# A nanobody against a DUF3617 family protein

The target is a DUF3617 family protein from a Deltaproteobacteria bacterium: MLTTLLVLTLSAGTAFAEWTIRNDDHNSHELLKECGGKTEDWSIAGKVTKKLSIPAGATSCKITVKKTKTTCTVKDGESCTIDGSGKISKS

The starting binder is a 122-residue nanobody: QVQLQESGGGLVQAGGSLRLSCAASGTSSGFPYMGWYRQAPGKERELVAGIDIDGDTEYADSVKGRFTISRDNAKNTVYLQMNSLKPEDTAVYYCAVSNNEYNLDYPGGLYWGQGTQVTVSS

The two are predicted to dock like this:
Amino acid sequence: MLTTLLVLTLSAGTAFAEWTIRNDDHNSHELLKECGGKTEDWSIAGKVTKKLSIPAGATSCKITVKKTKTTCTVKDGESCTIDGSGKISKS
Amino acid sequence: QVQLQESGGGLVQAGGSLRLSCAASGTSSGFPYMGWYRQAPGKERELVAGIDIDGDTEYADSVKGRFTISRDNAKNTVYLQMNSLKPEDTAVYYCAVSNNEYNLDYPGGLYWGQGTQVTVSS
């Protein structure tokens, strides 16, 4: 007699701490990404969307556009957008 | 001595699908970044999609929602699932990889495959 095991599955949409950045400008932008005290140089091409994990041990990431010095801080499920003037904000 | 072996290109009708593969080898440190670029006749090479070793992704907005990038870290292989193909997707598709952790949107930091033709007919 086969015993049917009910497998409880987690929703795929809840497995990872993730955030998104979209560049609505046609120009590329140089960025700083600070997550959990670690700062990295980054960039984003014009009209590109990036989807990123929040590193283990961090609860948020702060993104700075170098040229405009504007910032956006994101937690799980949040998004930033760079507008046509190169300013980043939470969206 | 990074070596890239691309496959999966071809001719397909509009609305169809293709899956590109690129196996990378030749470094002990792995490939922090793997991606796909494309170049149509008379146009500049452009980013299509990228993925890093942590699974973080980037997409050109022109392909977002239609193309899916993924990677198999055990095989050092990157895939591009291309759905709902349009004639404007016709291009040579190039695998691109890096063996370092710095930002790689600049073309001079990448190793490039030979390219595979994708042709989408109407």

The site centers on the target strand from Lys47 to Ser53. The binder's CDR2 and adjoining framework run alongside it, with Thr57, Tyr59 and Asp61 pairing backbone to backbone with target Lys51, Thr49 and Lys47. Binder Asp56 hydrogen-bonds to target Ser53, binder Glu58 forms a salt bridge with target Lys50, and CDR3 reaches target Ser43 and Lys50. Numbering is sequential along each chain, with no antibody scheme.

All structures and binding effects here are computed, and none has been tested experimentally. Each trial swaps binder residues in the parent sequence, meaning the best design so far.

## The strand pairing and the CDR3 contact

Trial 1. When Tyr59Lys is introduced into the starting design, predicted binding improves. Either residue makes the same backbone hydrogen bond to target Thr49. Elsewhere, binder Lys64 leaves Thr49 and approaches the like-charged target Arg22, and binder Asp105 loses its salt bridge to target Lys50. These changes do not explain the gain, but Lys59 is carried forward.

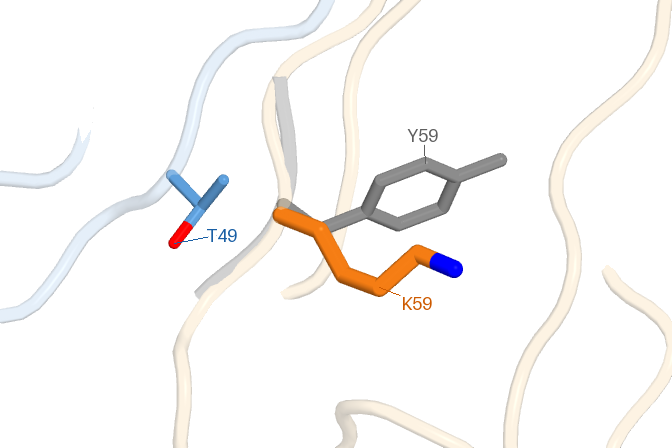
Tyr59Lys beside target Thr49, with the old side chain in gray, the new one in orange and the target in blue. The close-ups each come from a single predicted structure, whose polar contacts are dashed; the text follows the consensus of the predictions, so the two can differ.

Trial 2. The Leu104Pro+Asp105Ser variant is a stronger predicted binder than the parent sequence. Leu104 only grazes the target, whereas Pro104 rests against target Trp42. Ser105 gives up the aspartate's packing and hydrogen bond with Trp42, but also removes a negative charge near target Glu40. Either the proline's contact with an aromatic residue or the relief of repulsion could help, and both swaps are kept.

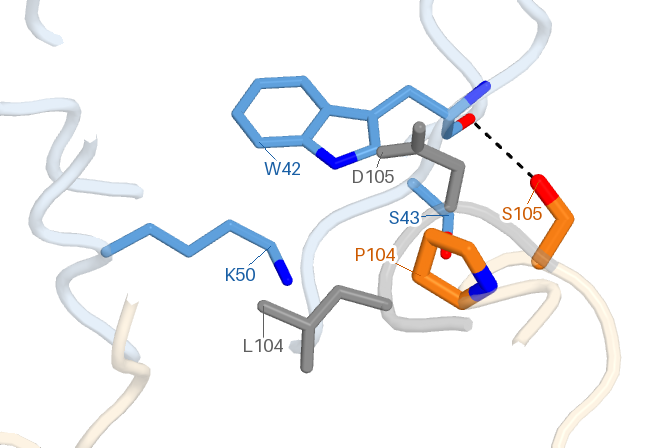
Leu104Pro+Asp105Ser with target Trp42, Ser43 and Lys50, the old binder overlaid on the new pose.

Trial 3. Pro104Asp probably makes a far worse binder, by prediction. The proline lies against target Trp42, while the aspartate variant cannot be placed reliably on the target. A charged group may be a poor substitute for a rigid, nonpolar ring there, and Pro104 stays.

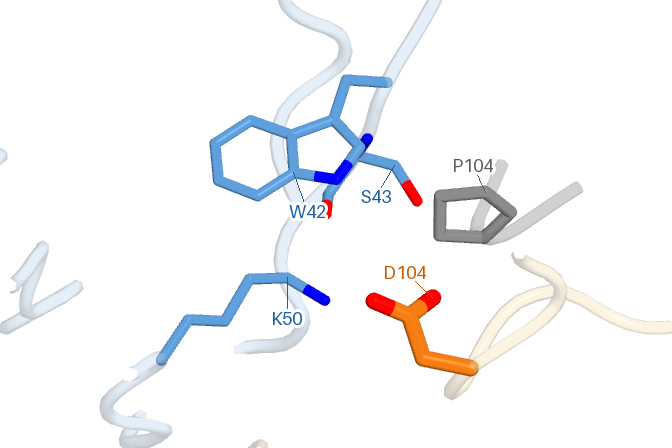
Pro104Asp overlaid on the earlier pose, with target Trp42, Ser43 and Lys50.

## CDR2 beside target Lys51 and Ser53

Trial 4. When Thr57Asp enters the parent sequence, modeled binding is essentially unchanged. The aspartate keeps the backbone bond to target Lys51 and adds packing and a salt bridge with it. Surface ion pairs often return little more than the cost of displacing water, which may be the case here. The swap is not kept.

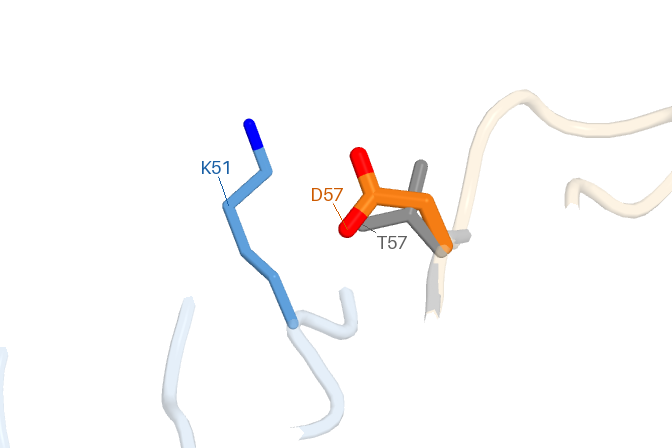
Thr57Asp beside target Lys51.

Trial 5. The Asp56Thr variant is expected to bind far more weakly than the parent sequence. Asp56 sits against target Leu52 and hydrogen-bonds to both the backbone and side chain of target Ser53. With threonine, no dependable binding mode emerges, suggesting that a short, neutral side chain cannot replace the carboxylate. Asp56 remains.

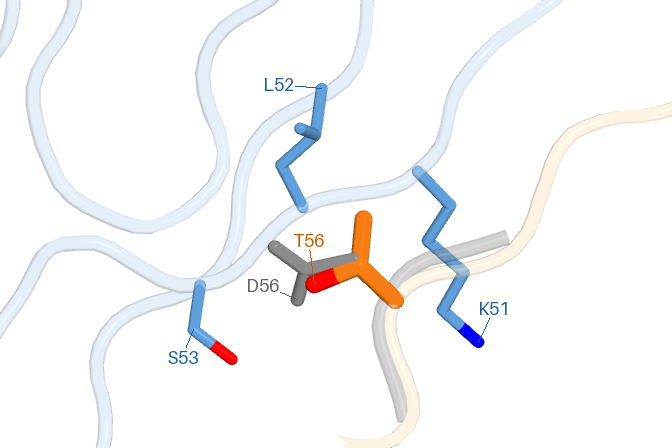
Asp56Thr overlaid on the earlier pose, with target Lys51, Leu52 and Ser53.

Trial 6. Thr57Trp+Lys59His is computed to be a likely improvement. Both positions keep their backbone bonds, and the indole now lies against target Lys51. The binder shifts, its Asp56 gains a salt bridge to that lysine, and its Lys64 moves away from target Arg22. Aromatic rings suit lysine's long aliphatic stem, although this trial cannot divide the credit. Both swaps go forward.

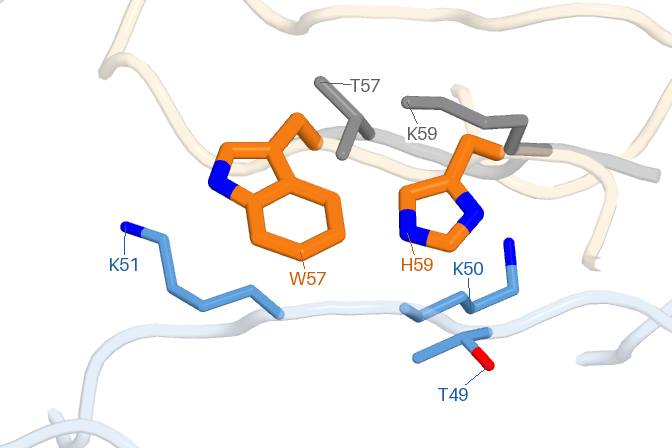
Thr57Trp+Lys59His with target Thr49, Lys50 and Lys51.

## CDR3 near target Ser43

Trial 7. When Ser105Leu is introduced, predicted binding stays about the same. Serine only brushes target Trp42 and Ser43, while leucine settles against target Glu30 and Ser43. These polar partners probably offer a hydrophobic side chain little reward, and Ser105 is retained.

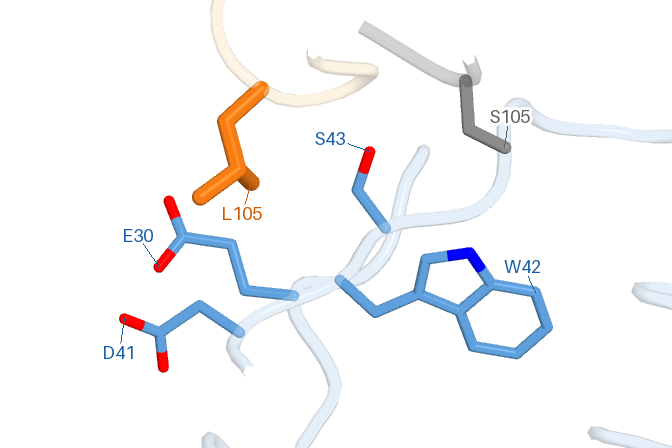
Ser105Leu with target Glu30, Asp41, Trp42 and Ser43, the old binder overlaid on the new pose.

## CDR2 along target Thr49 to Ser53

Trial 8. The Ile53Arg+Glu58Pro variant is a far weaker predicted binder than the parent sequence. Binder Ile53 has no consistent target contact, but Glu58 lies against target Lys50 and pairs with its charge. The variant finds no convincing placement and is dropped. Proline removes that charge and may distort the paired strand, though the arginine could also contribute.

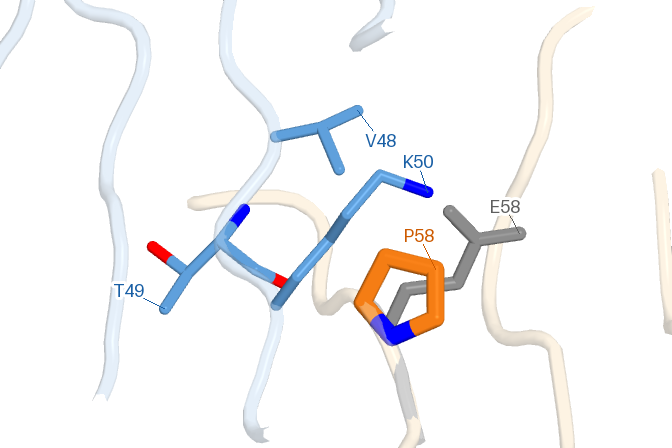
Glu58Pro overlaid on the earlier pose, with target Val48, Thr49 and Lys50.

Trial 9. Glu58Arg+His59Pro probably binds far worse, according to the modeling. No reliable complex emerges, and either swap could be responsible. Arginine would put a positive charge beside target Lys50, and proline lacks the amide hydrogen that position 59 may need for pairing with target Thr49. Neither is kept.

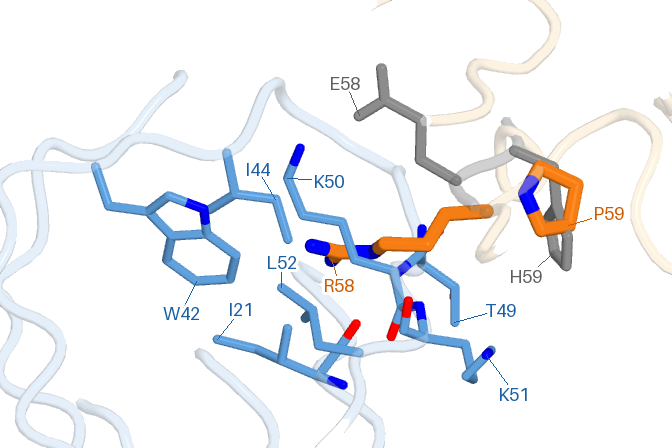
Glu58Arg+His59Pro overlaid on the earlier pose, with target residues including Trp42, Thr49, Lys50 and Lys51.

Trial 10. When Trp57Asp is made in the parent sequence, computed binding is essentially unchanged. Aspartate preserves the backbone bond and packing with target Lys51 and forms a salt bridge to it. As the pose shifts, binder Asp56 loses its own bridge to that lysine and binder Lys64 meets target Thr49. An acid and an indole seem to be alternative ways of engaging Lys51 here. Trp57 stays.

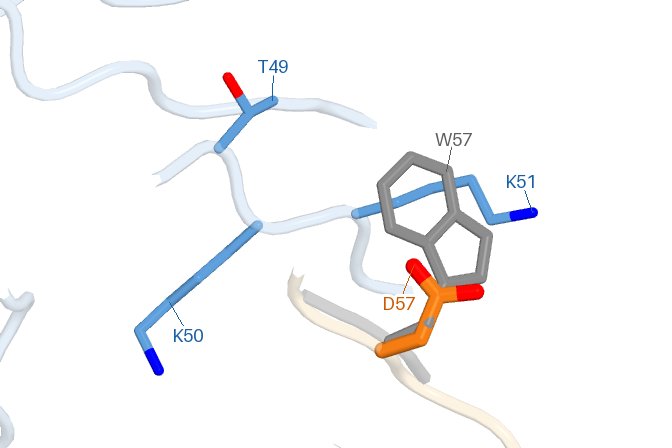
Trp57Asp with target Thr49, Lys50 and Lys51.

Trial 11. The Gly55Gln variant is predicted to bind about as well as the parent sequence. Glycine scarcely reaches target Lys51, while glutamine hydrogen-bonds to it through the backbone. Binder Lys64 also comes near target Arg22 again, perhaps offsetting that bond. Gly55 is retained.

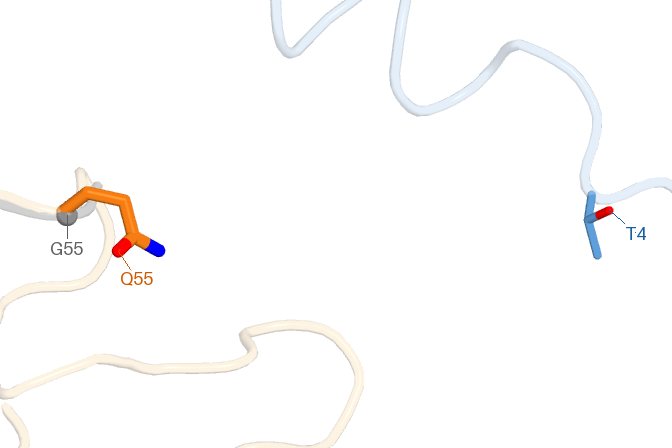
Gly55Gln, shown with target Thr4.

Trial 12. Trp57Thr+His59Tyr is expected to give a far worse binder. Both backbone bonds survive, but position 57 no longer rests on target Lys51. The binder shifts and its Asp56 loses the salt bridge to that lysine, while its Lys64 gains contact with target Thr49. The looser hold on Lys51 is a plausible cause, though this trial alone cannot separate the swaps. The pair is set aside.

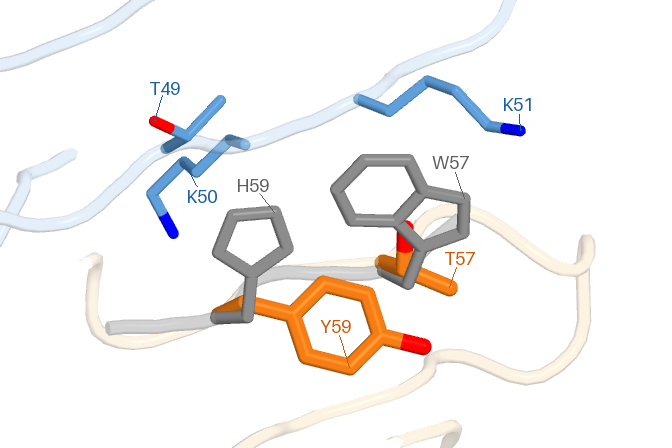
Trp57Thr+His59Tyr with target Thr49, Lys50 and Lys51.

Trial 13. When Asp56Tyr+Tyr106Trp is introduced, predicted binding weakens sharply. Tyr56 lies across target Lys51, Leu52 and Ser53 but makes none of the aspartate's polar bonds. Trp106 loses the tyrosine's contact with target Asp41, and in the shifted pose binder Asp61 loses its bond to the backbone of target Thr49. The result fits a need for Asp56, as in trial 5, without excluding a cost at position 106. Both swaps are discarded.

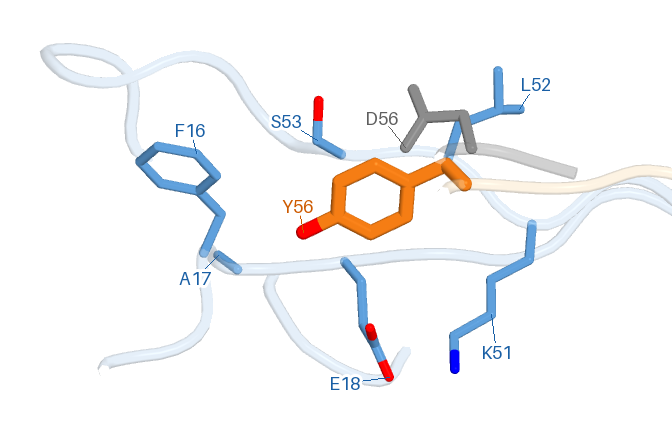
Asp56Tyr with target Phe16, Ala17, Glu18, Lys51, Leu52 and Ser53.

Trial 14. The His59Tyr variant is a stronger modeled binder than the parent sequence, and it is carried forward. The backbone bond to target Thr49 is unchanged, so the benefit may be indirect: binder Trp57 gains contact with target Lys50, and binder Lys64 with target Thr49. Since lysine beats tyrosine in trial 1, the preference at 59 may depend on its neighbors. This variant also differs from that of trial 12 only at position 57, which ties that loss to Trp57Thr.

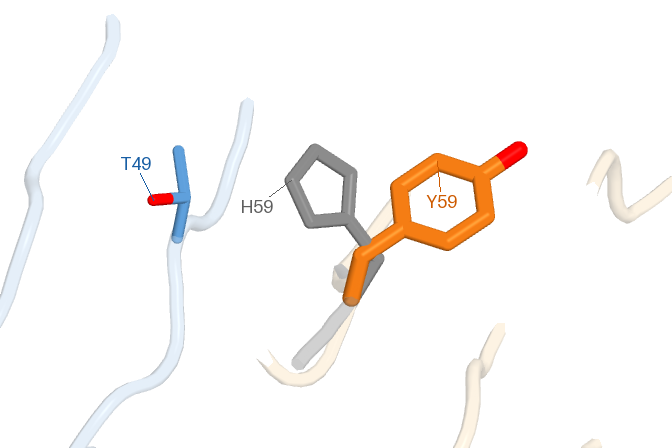
His59Tyr beside target Thr49.

Trial 15. Trp57Ser+Asn103Tyr is probably a far worse binder, as computed. Trp57 in the parent sequence spans target Thr49, Lys50 and Lys51, while binder Asn103 has no lasting contact. The variant cannot be positioned with confidence and is not kept. Losing the indole is the likelier cause, but the tyrosine is not tested alone.

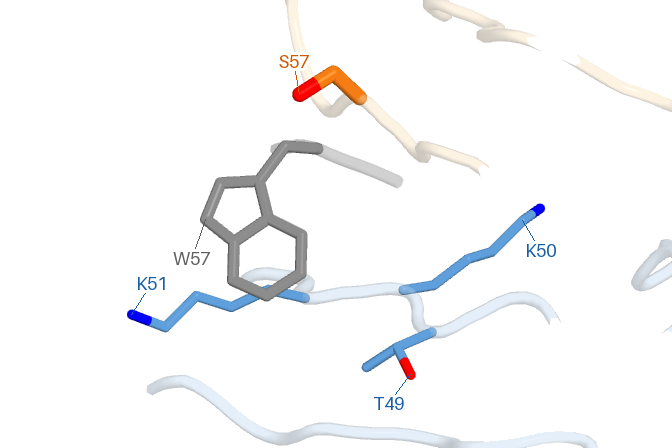
Trp57Ser overlaid on the earlier pose, with target Thr49, Lys50 and Lys51.

Trial 16. When Trp57Gln is introduced, predicted binding is greatly weakened. Glutamine keeps the backbone bond but loses the packing along target Thr49 to Lys51. Binder Asp56 also loses its packing and salt bridge with Lys51, and a new hydrogen bond from binder Asn103 to target Ser43 does not compensate. Trp57 stays, and it appears both to cover the strand and to hold Lys51 near Asp56.

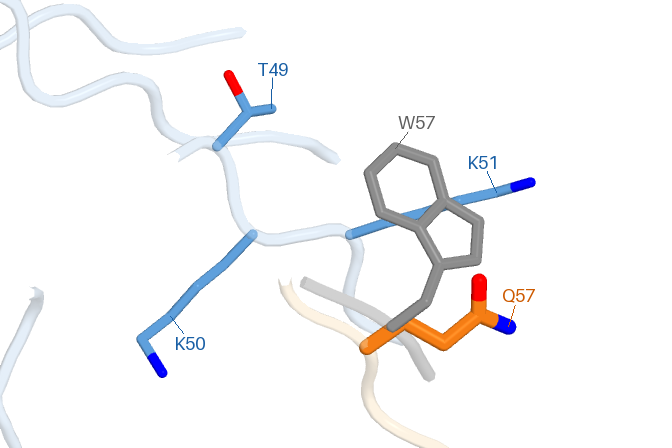
Trp57Gln with target Thr49, Lys50 and Lys51.

Trial 17. The Gly55Gln+Tyr59Asp variant is expected to bind far more weakly than the parent sequence. Gln55 makes no persistent contact, and Asp59 keeps the backbone bond to target Thr49. Binder Lys64 gains a hydrogen bond to that threonine, but binder Trp57 lifts off it and binder Asp56 lets go of target Lys51. Because Gly55Gln is neutral in an earlier background, suspicion falls on Asp59. Neither swap is kept.

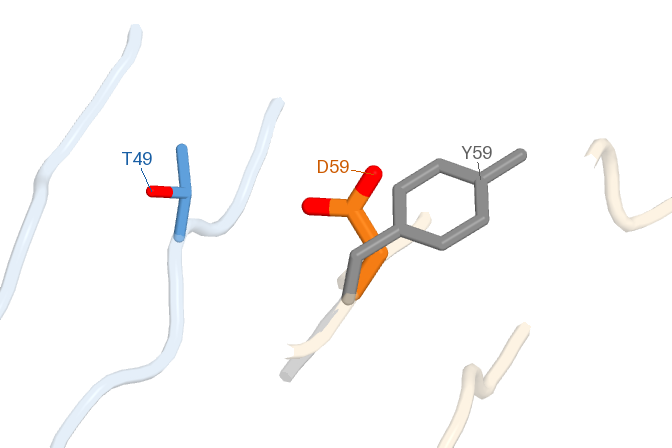
Tyr59Asp beside target Thr49.

## The whole interface

The best design comes from trial 14 and carries Thr57Trp+Leu104Pro+Asp105Ser, with position 59 back at tyrosine. It has a confidently modeled interface and is predicted to bind far better than the starting design.

Its sequence is: QVQLQESGGGLVQAGGSLRLSCAASGTSSGFPYMGWYRQAPGKERELVAGIDIDGDWEYADSVKGRFTISRDNAKNTVYLQMNSLKPEDTAVYYCAVSNNEYNPSYPGGLYWGQGTQVTVSS

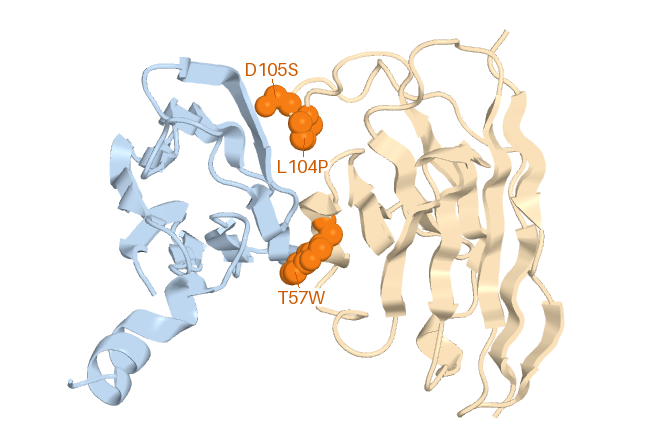
The final complex, with the target in pale blue, the binder in pale orange and the side chains that differ from the start as orange spheres.

The predictions favor a binder that pairs its backbone with the target strand through positions 57, 59 and 61, supported by framework Leu47 on target Val48. They favor acids at binder positions 56 and 58, with aspartate facing target Lys51 and Ser53 and glutamate facing target Lys50, although Glu58 is changed only in paired swaps. Position 57 does best with a side chain that engages Lys51: tryptophan, or aspartate, which matches it in one background. Alongside Trp57, tyrosine is the preferred residue at 59. In CDR3, proline suits position 104 near target Trp42 and Ser43, while 105 accepts serine or leucine.

The same predictions argue against replacing Asp56, putting threonine or glutamine in place of Trp57, or placing an acid at 104. With less certainty, they disfavor serine at 57, proline within the paired strand, a positive charge at 58 and an acid at 59.